# Shaping an antibody against a DUF3658 domain protein

The surface this antibody covers is a patchwork of helices, short strands and loops, with charged side chains set among aromatic and small ones. It belongs to a DUF3658 domain-containing protein from Xanthomonadaceae.

Target sequence: MSDSQYEPADAAPDEAALKRIAALRPEQLQAIDAVLMNACDGQWRKVASVVGRAMGCIPDRVPGIPDGFYAARVSGLVARGLLESQGDLSRMRYSEVRLTMKPAGSV

Starting antibody Fv: VH: QVQLVQSGAEVKKPGASVKVSCKGSGYTFTDYAMHWVRQAPGQRLEWIGEIFPGTGTAYYNQKFKGRVTLTVDISASTAYMELSSLRSEDTAVYYCAREDFGETSSKGMDVWGQGTLVTVSS VL: DVVMTQSPLSLPVTPGEPASISCRSSQSLVLSSGKNLLNWYLQKPGQSPQLLIYGASNRFSGVPDRFSGSGSGTDFTLKISRVEAEDVGVYYCMQSFQSPETFGQGTKVEIK

A model of the two together, with the target as the first chain:
Amino acid sequence: MSDSQYEPADAAPDEAALKRIAALRPEQLQAIDAVLMNACDGQWRKVASVVGRAMGCIPDRVPGIPDGFYAARVSGLVARGLLESQGDLSRMRYSEVRLTMKPAGSV
Amino acid sequence: QVQLVQSGAEVKKPGASVKVSCKGSGYTFTDYAMHWVRQAPGQRLEWIGEIFPGTGTAYYNQKFKGRVTLTVDISASTAYMELSSLRSEDTAVYYCAREDFGETSSKGMDVWGQGTLVTVSS
Amino acid sequence: DVVMTQSPLSLPVTPGEPASISCRSSQSLVLSSGKNLLNWYLQKPGQSPQLLIYGASNRFSGVPDRFSGSGSGTDFTLKISRVEAEDVGVYYCMQSFQSPETFGQGTKVEIK
Repeated sequence: MSDSQYEPADAAPDEAALKRIAALRPEQLQAIDAVLMNACDGQWRKVASVVGRAMGCIPDRVPGIPDGFYAARVSGLVARGLLESQGDLSRMRYSEVRLTMKPAGSV
Repeated sequence: QVQLVQSGAEVKKPGASVKVSCKGSGYTFTDYAMHWVRQAPGQRLEWIGEIFPGTGTAYYNQKFKGRVTLTVDISASTAYMELSSLRSEDTAVYYCAREDFGETSSKGMDVWGQGTLVTVSS
Repeated sequence: DVVMTQSPLSLPVTPGEPASISCRSSQSLVLSSGKNLLNWYLQKPGQSPQLLIYGASNRFSGVPDRFSGSGSGTDFTLKISRVEAEDVGVYYCMQSFQSPETFGQGTKVEIK
């Protein structure tokens, strides 16, 4: 089986980017997630598009944090049930998300 | 009035490099991904890669990995494709094409440049 | 790579008659929602390709309604209900389900 037939997973952050990510405070992560959610609606949208739009809108975005980090935040929103997904979430060019049509539990 | 205008035809010798430009106008450059596609004489279309101008992230057909570099100059609304170590089989028309980044990820390449003929001959 | 196979490769048509082009992929292109990541392009003589159909069945803006796309999974069809002289050129299907994006061989439609 040749790995050349598949696009690699979205790149992991390098060591410098990991240090910047580790320095993010919970309120910054919350703001990032809020912007990502605002880039979504009821229509299926490519994760790469959601990430690209969100990165331009994040207040005081820390430079040097790669798009793969923001794609991982989208995967987290899916895992929390706030977004539905299709395709391969590890590859943002080949996955799509939309707002969950049914709210989670105690809503 | 959305258009993509490419640089002019190039004639190169084997082993050289070529850099093709693609200037977008009439739209917000960072809202669209930019693809590069080539077509050798009498052959099918072949995808080279894609770049997201807002992030600068590029993705490549593995066939060209190590020989192709995609870049953008956002201030000039221009994308570039550089192909190195040229061979005669790289003779083709090279196209840029944008893909909607904001509405749906699956609408395809809706606007194409006019094409740039690159001829590689000894 | 996902292999895209078109049939026929050459399609002479009398004006006003229908045309049908088949595209088959070596693997399924359908997402869990039922959306198919399959597009159709037309390259008229001497021109750049132009988008006709996206998502297997959605006509791109400005494309005449005589063009329709159908199919799902691995088998797709482009139909032209009544071929006009301006419809001549090479038709390509393209998948965007998996890297690298790949095109079919093309179907040359011409007036006989």

Nothing here is measured in a lab: structures are predicted, and each outcome reflects a computed interface score. Numbering is sequential along each chain, with antibody residues marked VH or VL. Every round edits the incumbent, the best design so far, and is compared with it.

## Round 1

Problem: What happens when VH G102D and S106E add negative charge to CDR-H3?

Solution: The variant scores below the starting design, which remains the incumbent. Neither is placed reliably on the target, so contacts cannot explain the difference.

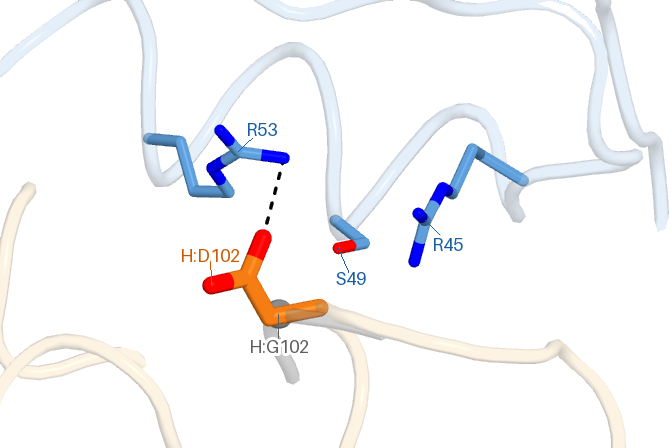
VH G102D, with the old side chain gray, the new one orange, and target Arg45, Ser49 and Arg53 blue. Each close-up shows one of several predicted models, with close polar atoms joined by dashes; the description keeps to bonds found in a majority of the models.

## Round 2

Problem: VH stays unchanged while VL F97E swaps a CDR-L3 ring for an acid. How does it fare?

Solution: Predicted binding is weaker. With both complexes uncertain, the cause is unclear.

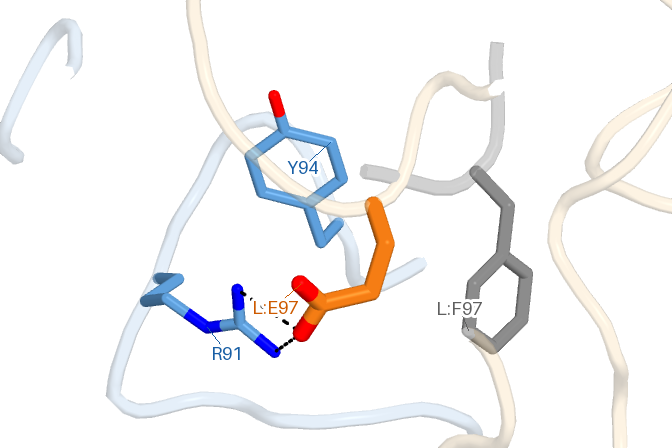
VL F97E with target Arg91 and Tyr94.

## Round 3

Problem: Does VL S99D, another acid in CDR-L3, help or hurt?

Solution: It is predicted to diminish binding. Again there is no dependable interface to interpret.

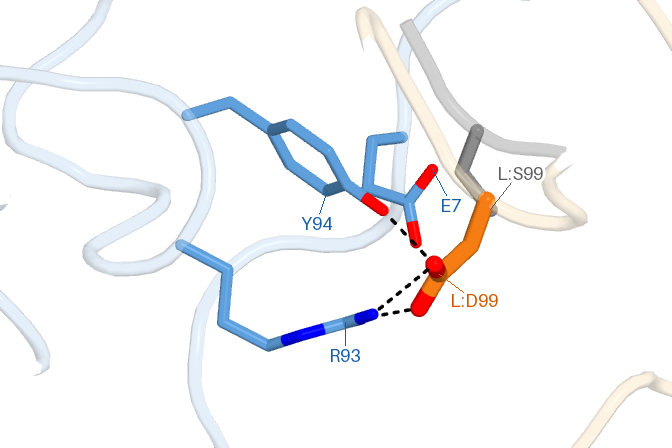
VL S99D with target Glu7, Arg93 and Tyr94.

## Round 4

Problem: VH E50V removes a CDR-H2 charge, and VH S105Y adds a CDR-H3 ring. What follows?

Solution: The pair is inferior by the score. Placement stays uncertain, and the two effects cannot be separated.

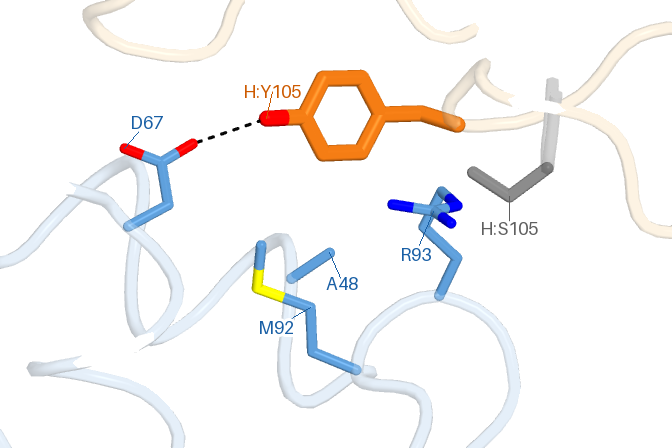
VH S105Y with target Ala48, Asp67, Met92 and Arg93, the old binder overlaid on the new pose.

## Round 5

Problem: How do the conservative CDR-L3 edits VL F97L and E101D compare with the incumbent?

Solution: They score below it, with no trustworthy contacts to say why. The starting design still stands.

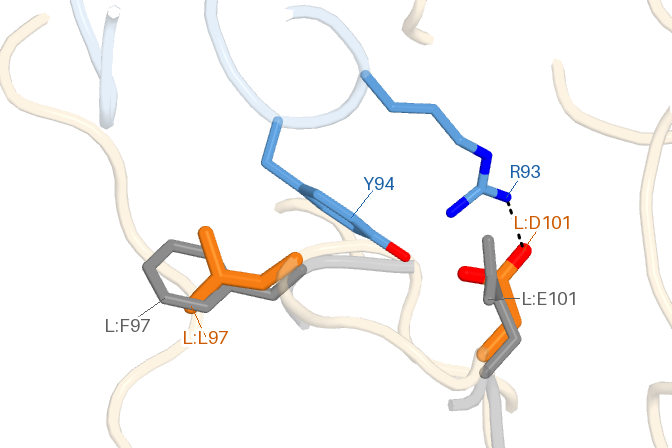
VL E101D and F97L with target Arg93 and Tyr94.

## Round 6

Problem: In CDR-H3, VH F101E replaces a ring with an acid, and VH E103D shortens an acid. What results?

Solution: Predicted binding is far stronger, and both edits are carried forward. The antibody now has a well-defined position. VH Glu101 forms a backbone hydrogen bond with target Arg45 and rests against target Ser49, while VH Asp103 just grazes that arginine. An extra acid plausibly suits this basic patch, though this round cannot divide the credit.

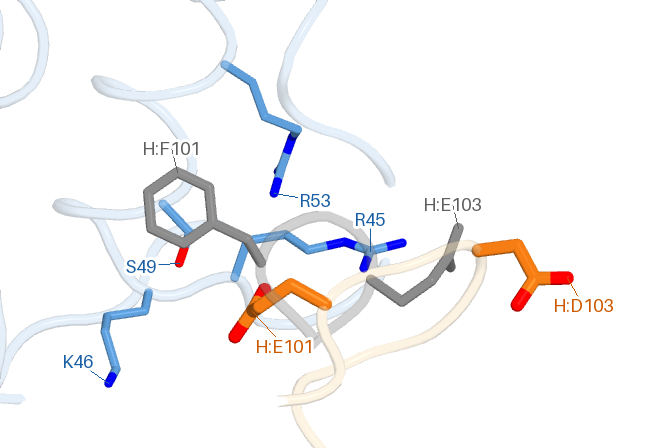
VH F101E and E103D with target Arg45, Lys46, Ser49 and Arg53, the old binder overlaid on the new pose.

## Round 7

Problem: What if VH E101F restores the ring while VH Asp103 stays?

Solution: The reversal scores below the incumbent. VH Phe101 still meets target Ser49, but the backbone hydrogen bond moves there from target Arg45. VH Asp31 loses target Arg53, and VH Thr55 loses target Val51 and Asp67. The glutamate therefore contributes in its own right. VH Asp103 probably helps too, since this variant keeps a defined placement that the start lacks.

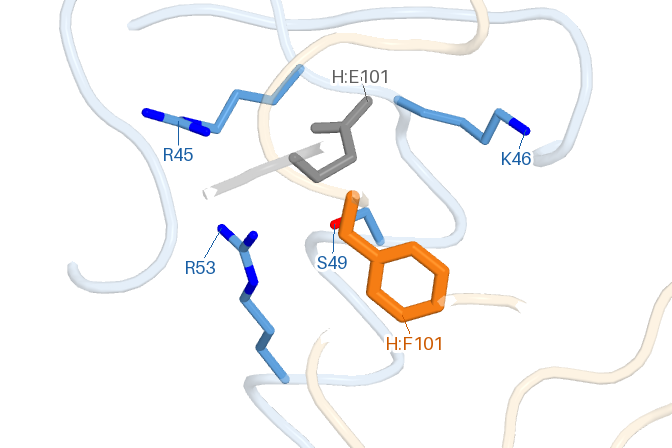
VH E101F with target Arg45, Lys46, Ser49 and Arg53.

## Round 8

Problem: How does VH F52K, a positive charge in CDR-H2, affect the design?

Solution: Predicted binding is much weaker. VH Phe52 lies against target Lys46, Ala48, Ser49 and Arg93, whereas the lysine variant has no reliable placement. Losing the ring's packing is a likely cause, perhaps compounded by charge repulsion.

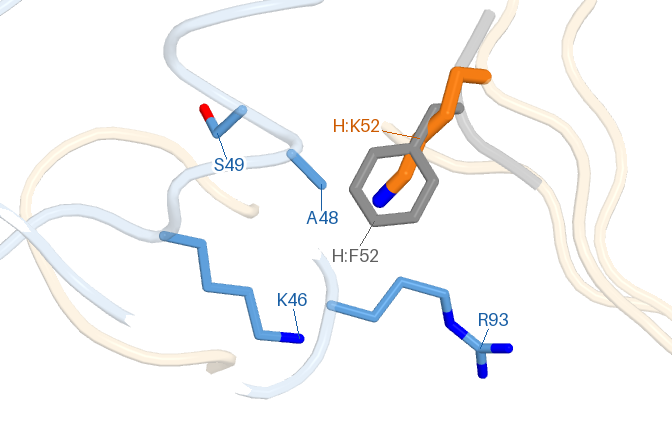
VH F52K with target Lys46, Ala48, Ser49 and Arg93.

## Round 9

Problem: VH G54A adds a methyl to CDR-H2, and VH E101D shortens a CDR-H3 acid. What is the effect?

Solution: The variant scores far below the incumbent. Beforehand, VH Gly54 skims target Gly52 and VH Glu101 engages target Arg45 and Ser49; afterwards the complex is uncertain. Crowding, shorter reach or both could be responsible.

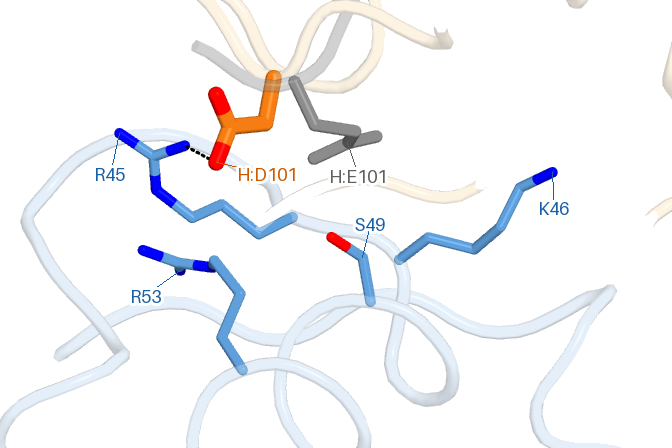
VH E101D with target Arg45, Lys46, Ser49 and Arg53.

## Round 10

Problem: What does VL Q98I, a branched hydrophobic residue in CDR-L3, do?

Solution: It is predicted to diminish binding sharply, and the placement becomes unreliable. VL Gln98 only brushes target Tyr94, which hardly explains so large a loss. It may instead support the loop's shape.

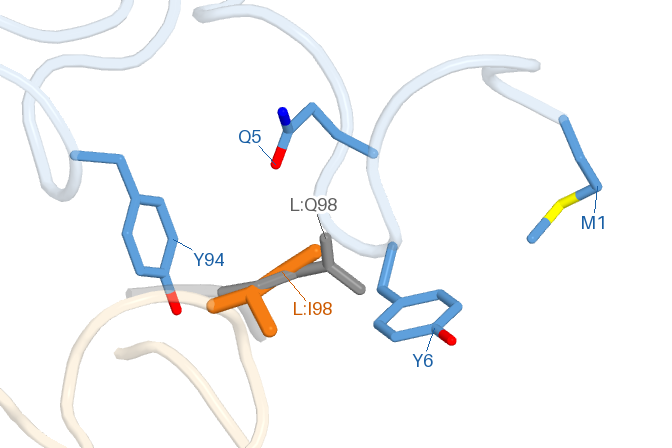
VL Q98I with target Met1, Gln5, Tyr6 and Tyr94.

## Round 11

Problem: VH K107W exchanges a CDR-H3 charge for a large ring. How does it compare?

Solution: It scores above the incumbent and is kept. VH Lys107 has no consistent target partner, but the tryptophan lies against target Lys46, Arg93, Tyr94 and Glu96, and hydrogen bonds to that glutamate. Removing a positive charge near basic residues may also help.

These gains apparently outweigh the loss of the VH Glu50 salt bridge to target Lys46, the VH Thr104 backbone hydrogen bond to target Arg45, and VL Ser33 packing against target Trp44.

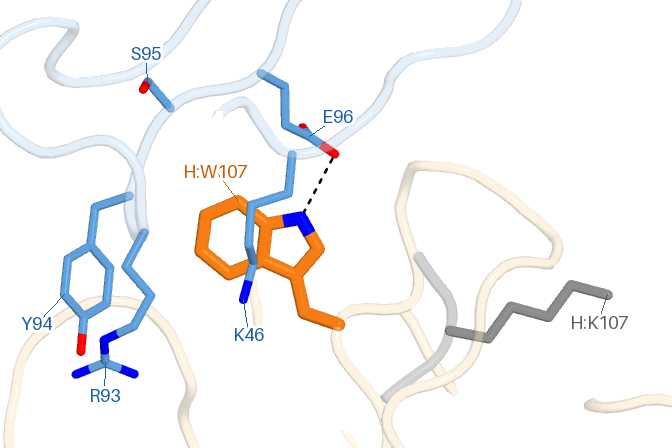
VH K107W with target Lys46, Arg93, Tyr94, Ser95 and Glu96, the old binder overlaid on the new pose.

## Round 12

Problem: What comes of two tyrosines, VH T57Y in CDR-H2 and VL S96Y in CDR-L3?

Solution: The pair is inferior by the score. VH position 57 trades its hydrogen bond to target Asp67 for packing against target Pro66 and Asp67, while VL position 96 scarcely reaches target Tyr94 either way. VH Tyr59 picks up a hydrogen bond to target Asp67 but leaves target Glu7, VH Thr55 leaves target Asp67, and VH Trp107 gains target Ser95. The lost threonine bond may matter, but neither edit is isolated.

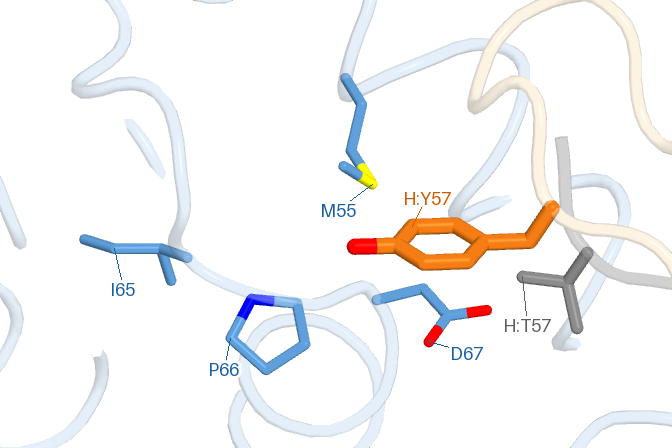
VH T57Y with target Met55, Ile65, Pro66 and Asp67.

## Round 13

Problem: VL L31W enlarges a hydrophobic side chain in CDR-L1. What happens?

Solution: The edit is predicted to boost binding greatly and joins the incumbent. VL Leu31 contacts only target Gln86, whereas the tryptophan also spreads over target Gly87, Tyr94, Ser95 and Glu96. Its broad, flat ring seems to cover a strand-and-loop surface that leucine cannot span. Elsewhere, VH Asp103 gains contact with target Gln43, and VH Glu101 gives up its backbone hydrogen bond to target Arg45.

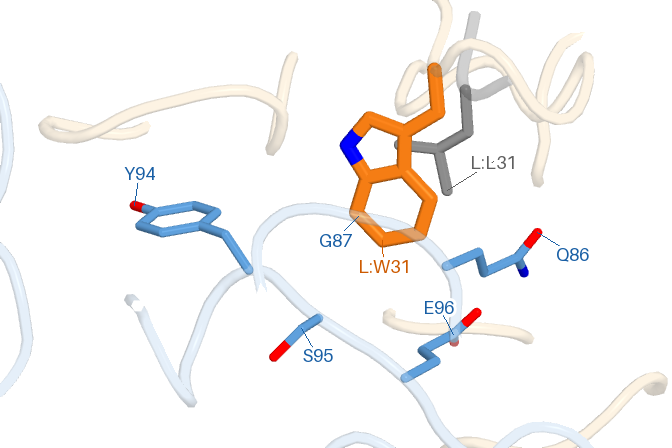
VL L31W with target Gln86, Gly87, Tyr94, Ser95 and Glu96.

## Round 14

Problem: How do VH T55V in CDR-H2 and VL S99Y in CDR-L3 fare together?

Solution: Predicted binding is far weaker, with no dependable arrangement left. In the incumbent, VH Thr55 nestles against target Val51, Met55 and Asp67. VL Ser99 fits against target Glu7 and Tyr94, with a backbone hydrogen bond to the latter. Tyrosine may be too bulky there, or the threonine hydroxyl may be missed.

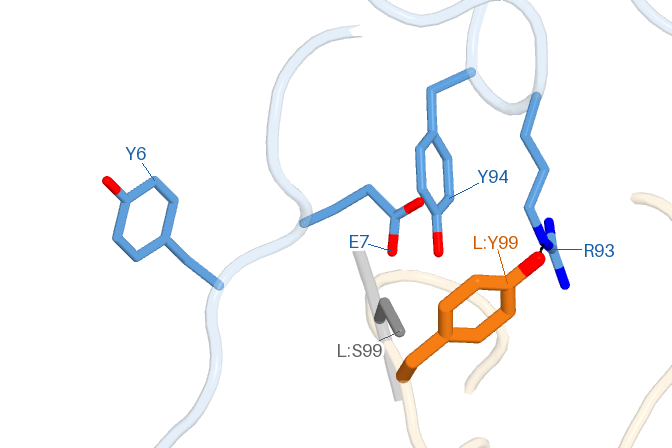
VL S99Y with target Tyr6, Glu7, Arg93 and Tyr94.

## Round 15

Problem: What does a negative charge, VH F52D, do in CDR-H2?

Solution: It scores far below the incumbent. The ring's contacts with target Lys46, Ala48 and Arg93 give way to an uncertain complex. Since both charges fare badly here, the position probably depends on packing against the hydrocarbon parts of those side chains.

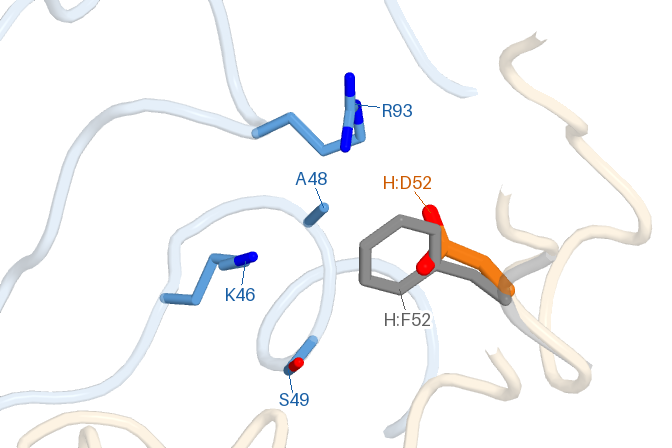
VH F52D with target Lys46, Ala48, Ser49 and Arg93, the variant overlaid on the earlier design's pose.

## Round 16

Problem: VH G54K puts a long, basic side chain into CDR-H2. What is the outcome?

Solution: The variant is markedly inferior by the score. Glycine lightly touches target Gly52 and Met55, while lysine presses against that Gly52. Target Arg53 loses its salt bridge with VH Glu101 and its contact with VH Asp31, and VH Thr55 leaves target Val51. New contacts from VH Glu101 to target Ser49 and VH Gly102 to target Arg45 do not compensate. Added bulk may shift the antibody against the helix.

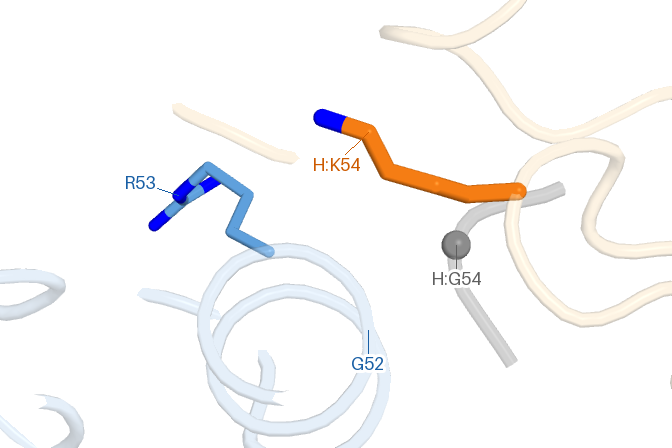
VH G54K with target Gly52 and Arg53.

## Round 17

Problem: VH T57I makes a polar CDR-H2 residue hydrophobic. Does that help or hurt?

Solution: Predicted binding is weaker. Isoleucine touches target Asp67 but cannot supply threonine's hydrogen bond. VH Tyr59 bonds to that aspartate instead, VH Thr55 slides from target Val51 and Asp67 to Gly52, and VH Phe52 loses target Lys46. Together with round 12, this suggests a preference for a short hydrogen bond donor.

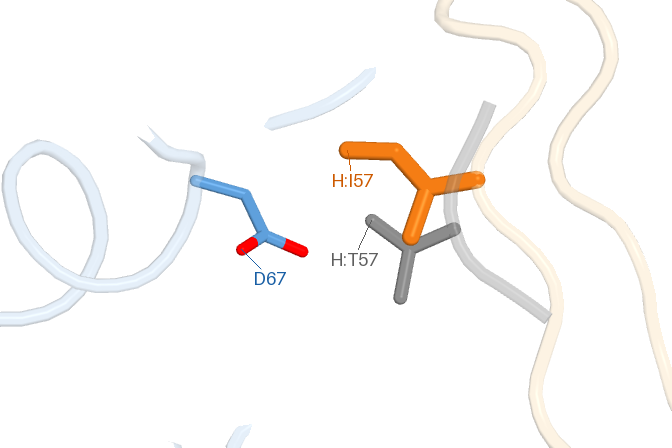
VH T57I with target Asp67.

## The best design and what the target wants

The best design comes from round 13 and carries VH F101E, E103D and K107W with VL L31W. It scores far above the start, and its interface is predicted with confidence.

Final sequences: VH: QVQLVQSGAEVKKPGASVKVSCKGSGYTFTDYAMHWVRQAPGQRLEWIGEIFPGTGTAYYNQKFKGRVTLTVDISASTAYMELSSLRSEDTAVYYCAREDEGDTSSWGMDVWGQGTLVTVSS VL: DVVMTQSPLSLPVTPGEPASISCRSSQSLVWSSGKNLLNWYLQKPGQSPQLLIYGASNRFSGVPDRFSGSGSGTDFTLKISRVEAEDVGVYYCMQSFQSPETFGQGTKVEIK

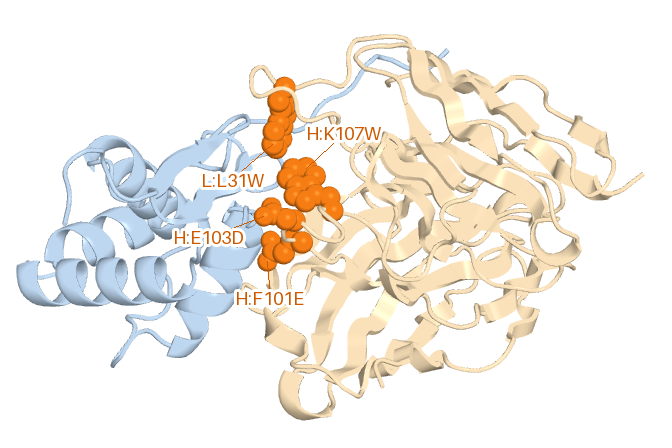
The whole final complex, with the target pale blue, the binder pale orange, and side chains that differ from the start as orange spheres.

The predictions favor acids aimed at the target's basic residues. In the final model, VH Glu50 forms salt bridges with target Lys46 and Arg93, VH Glu99 with target Lys46, VH Glu101 with target Arg53, and VL Glu101 with target Arg93. VL Lys35 supplies the opposite pairing with target Glu96, and VH Asp103 sits against target Gln43.

They also favor broad aromatic side chains: VH Phe52 against target Lys46, Ala48 and Arg93, and tryptophans at VH 107 and VL 31 around target Tyr94 and Glu96. Small residues complete the fit, with VH Gly54 and Thr55 beside the helix, VH Thr57 bonding to target Asp67, and VL Ser99 against target Tyr94.

For stronger predicted binding, avoid either charge at VH 52, bulk at VH 54, loss of the threonine at VH 57, and isoleucine at VL 98. Avoid scattering acids through the loops as well, since negative charge appears to pay only where it reaches a partner without sacrificing packing.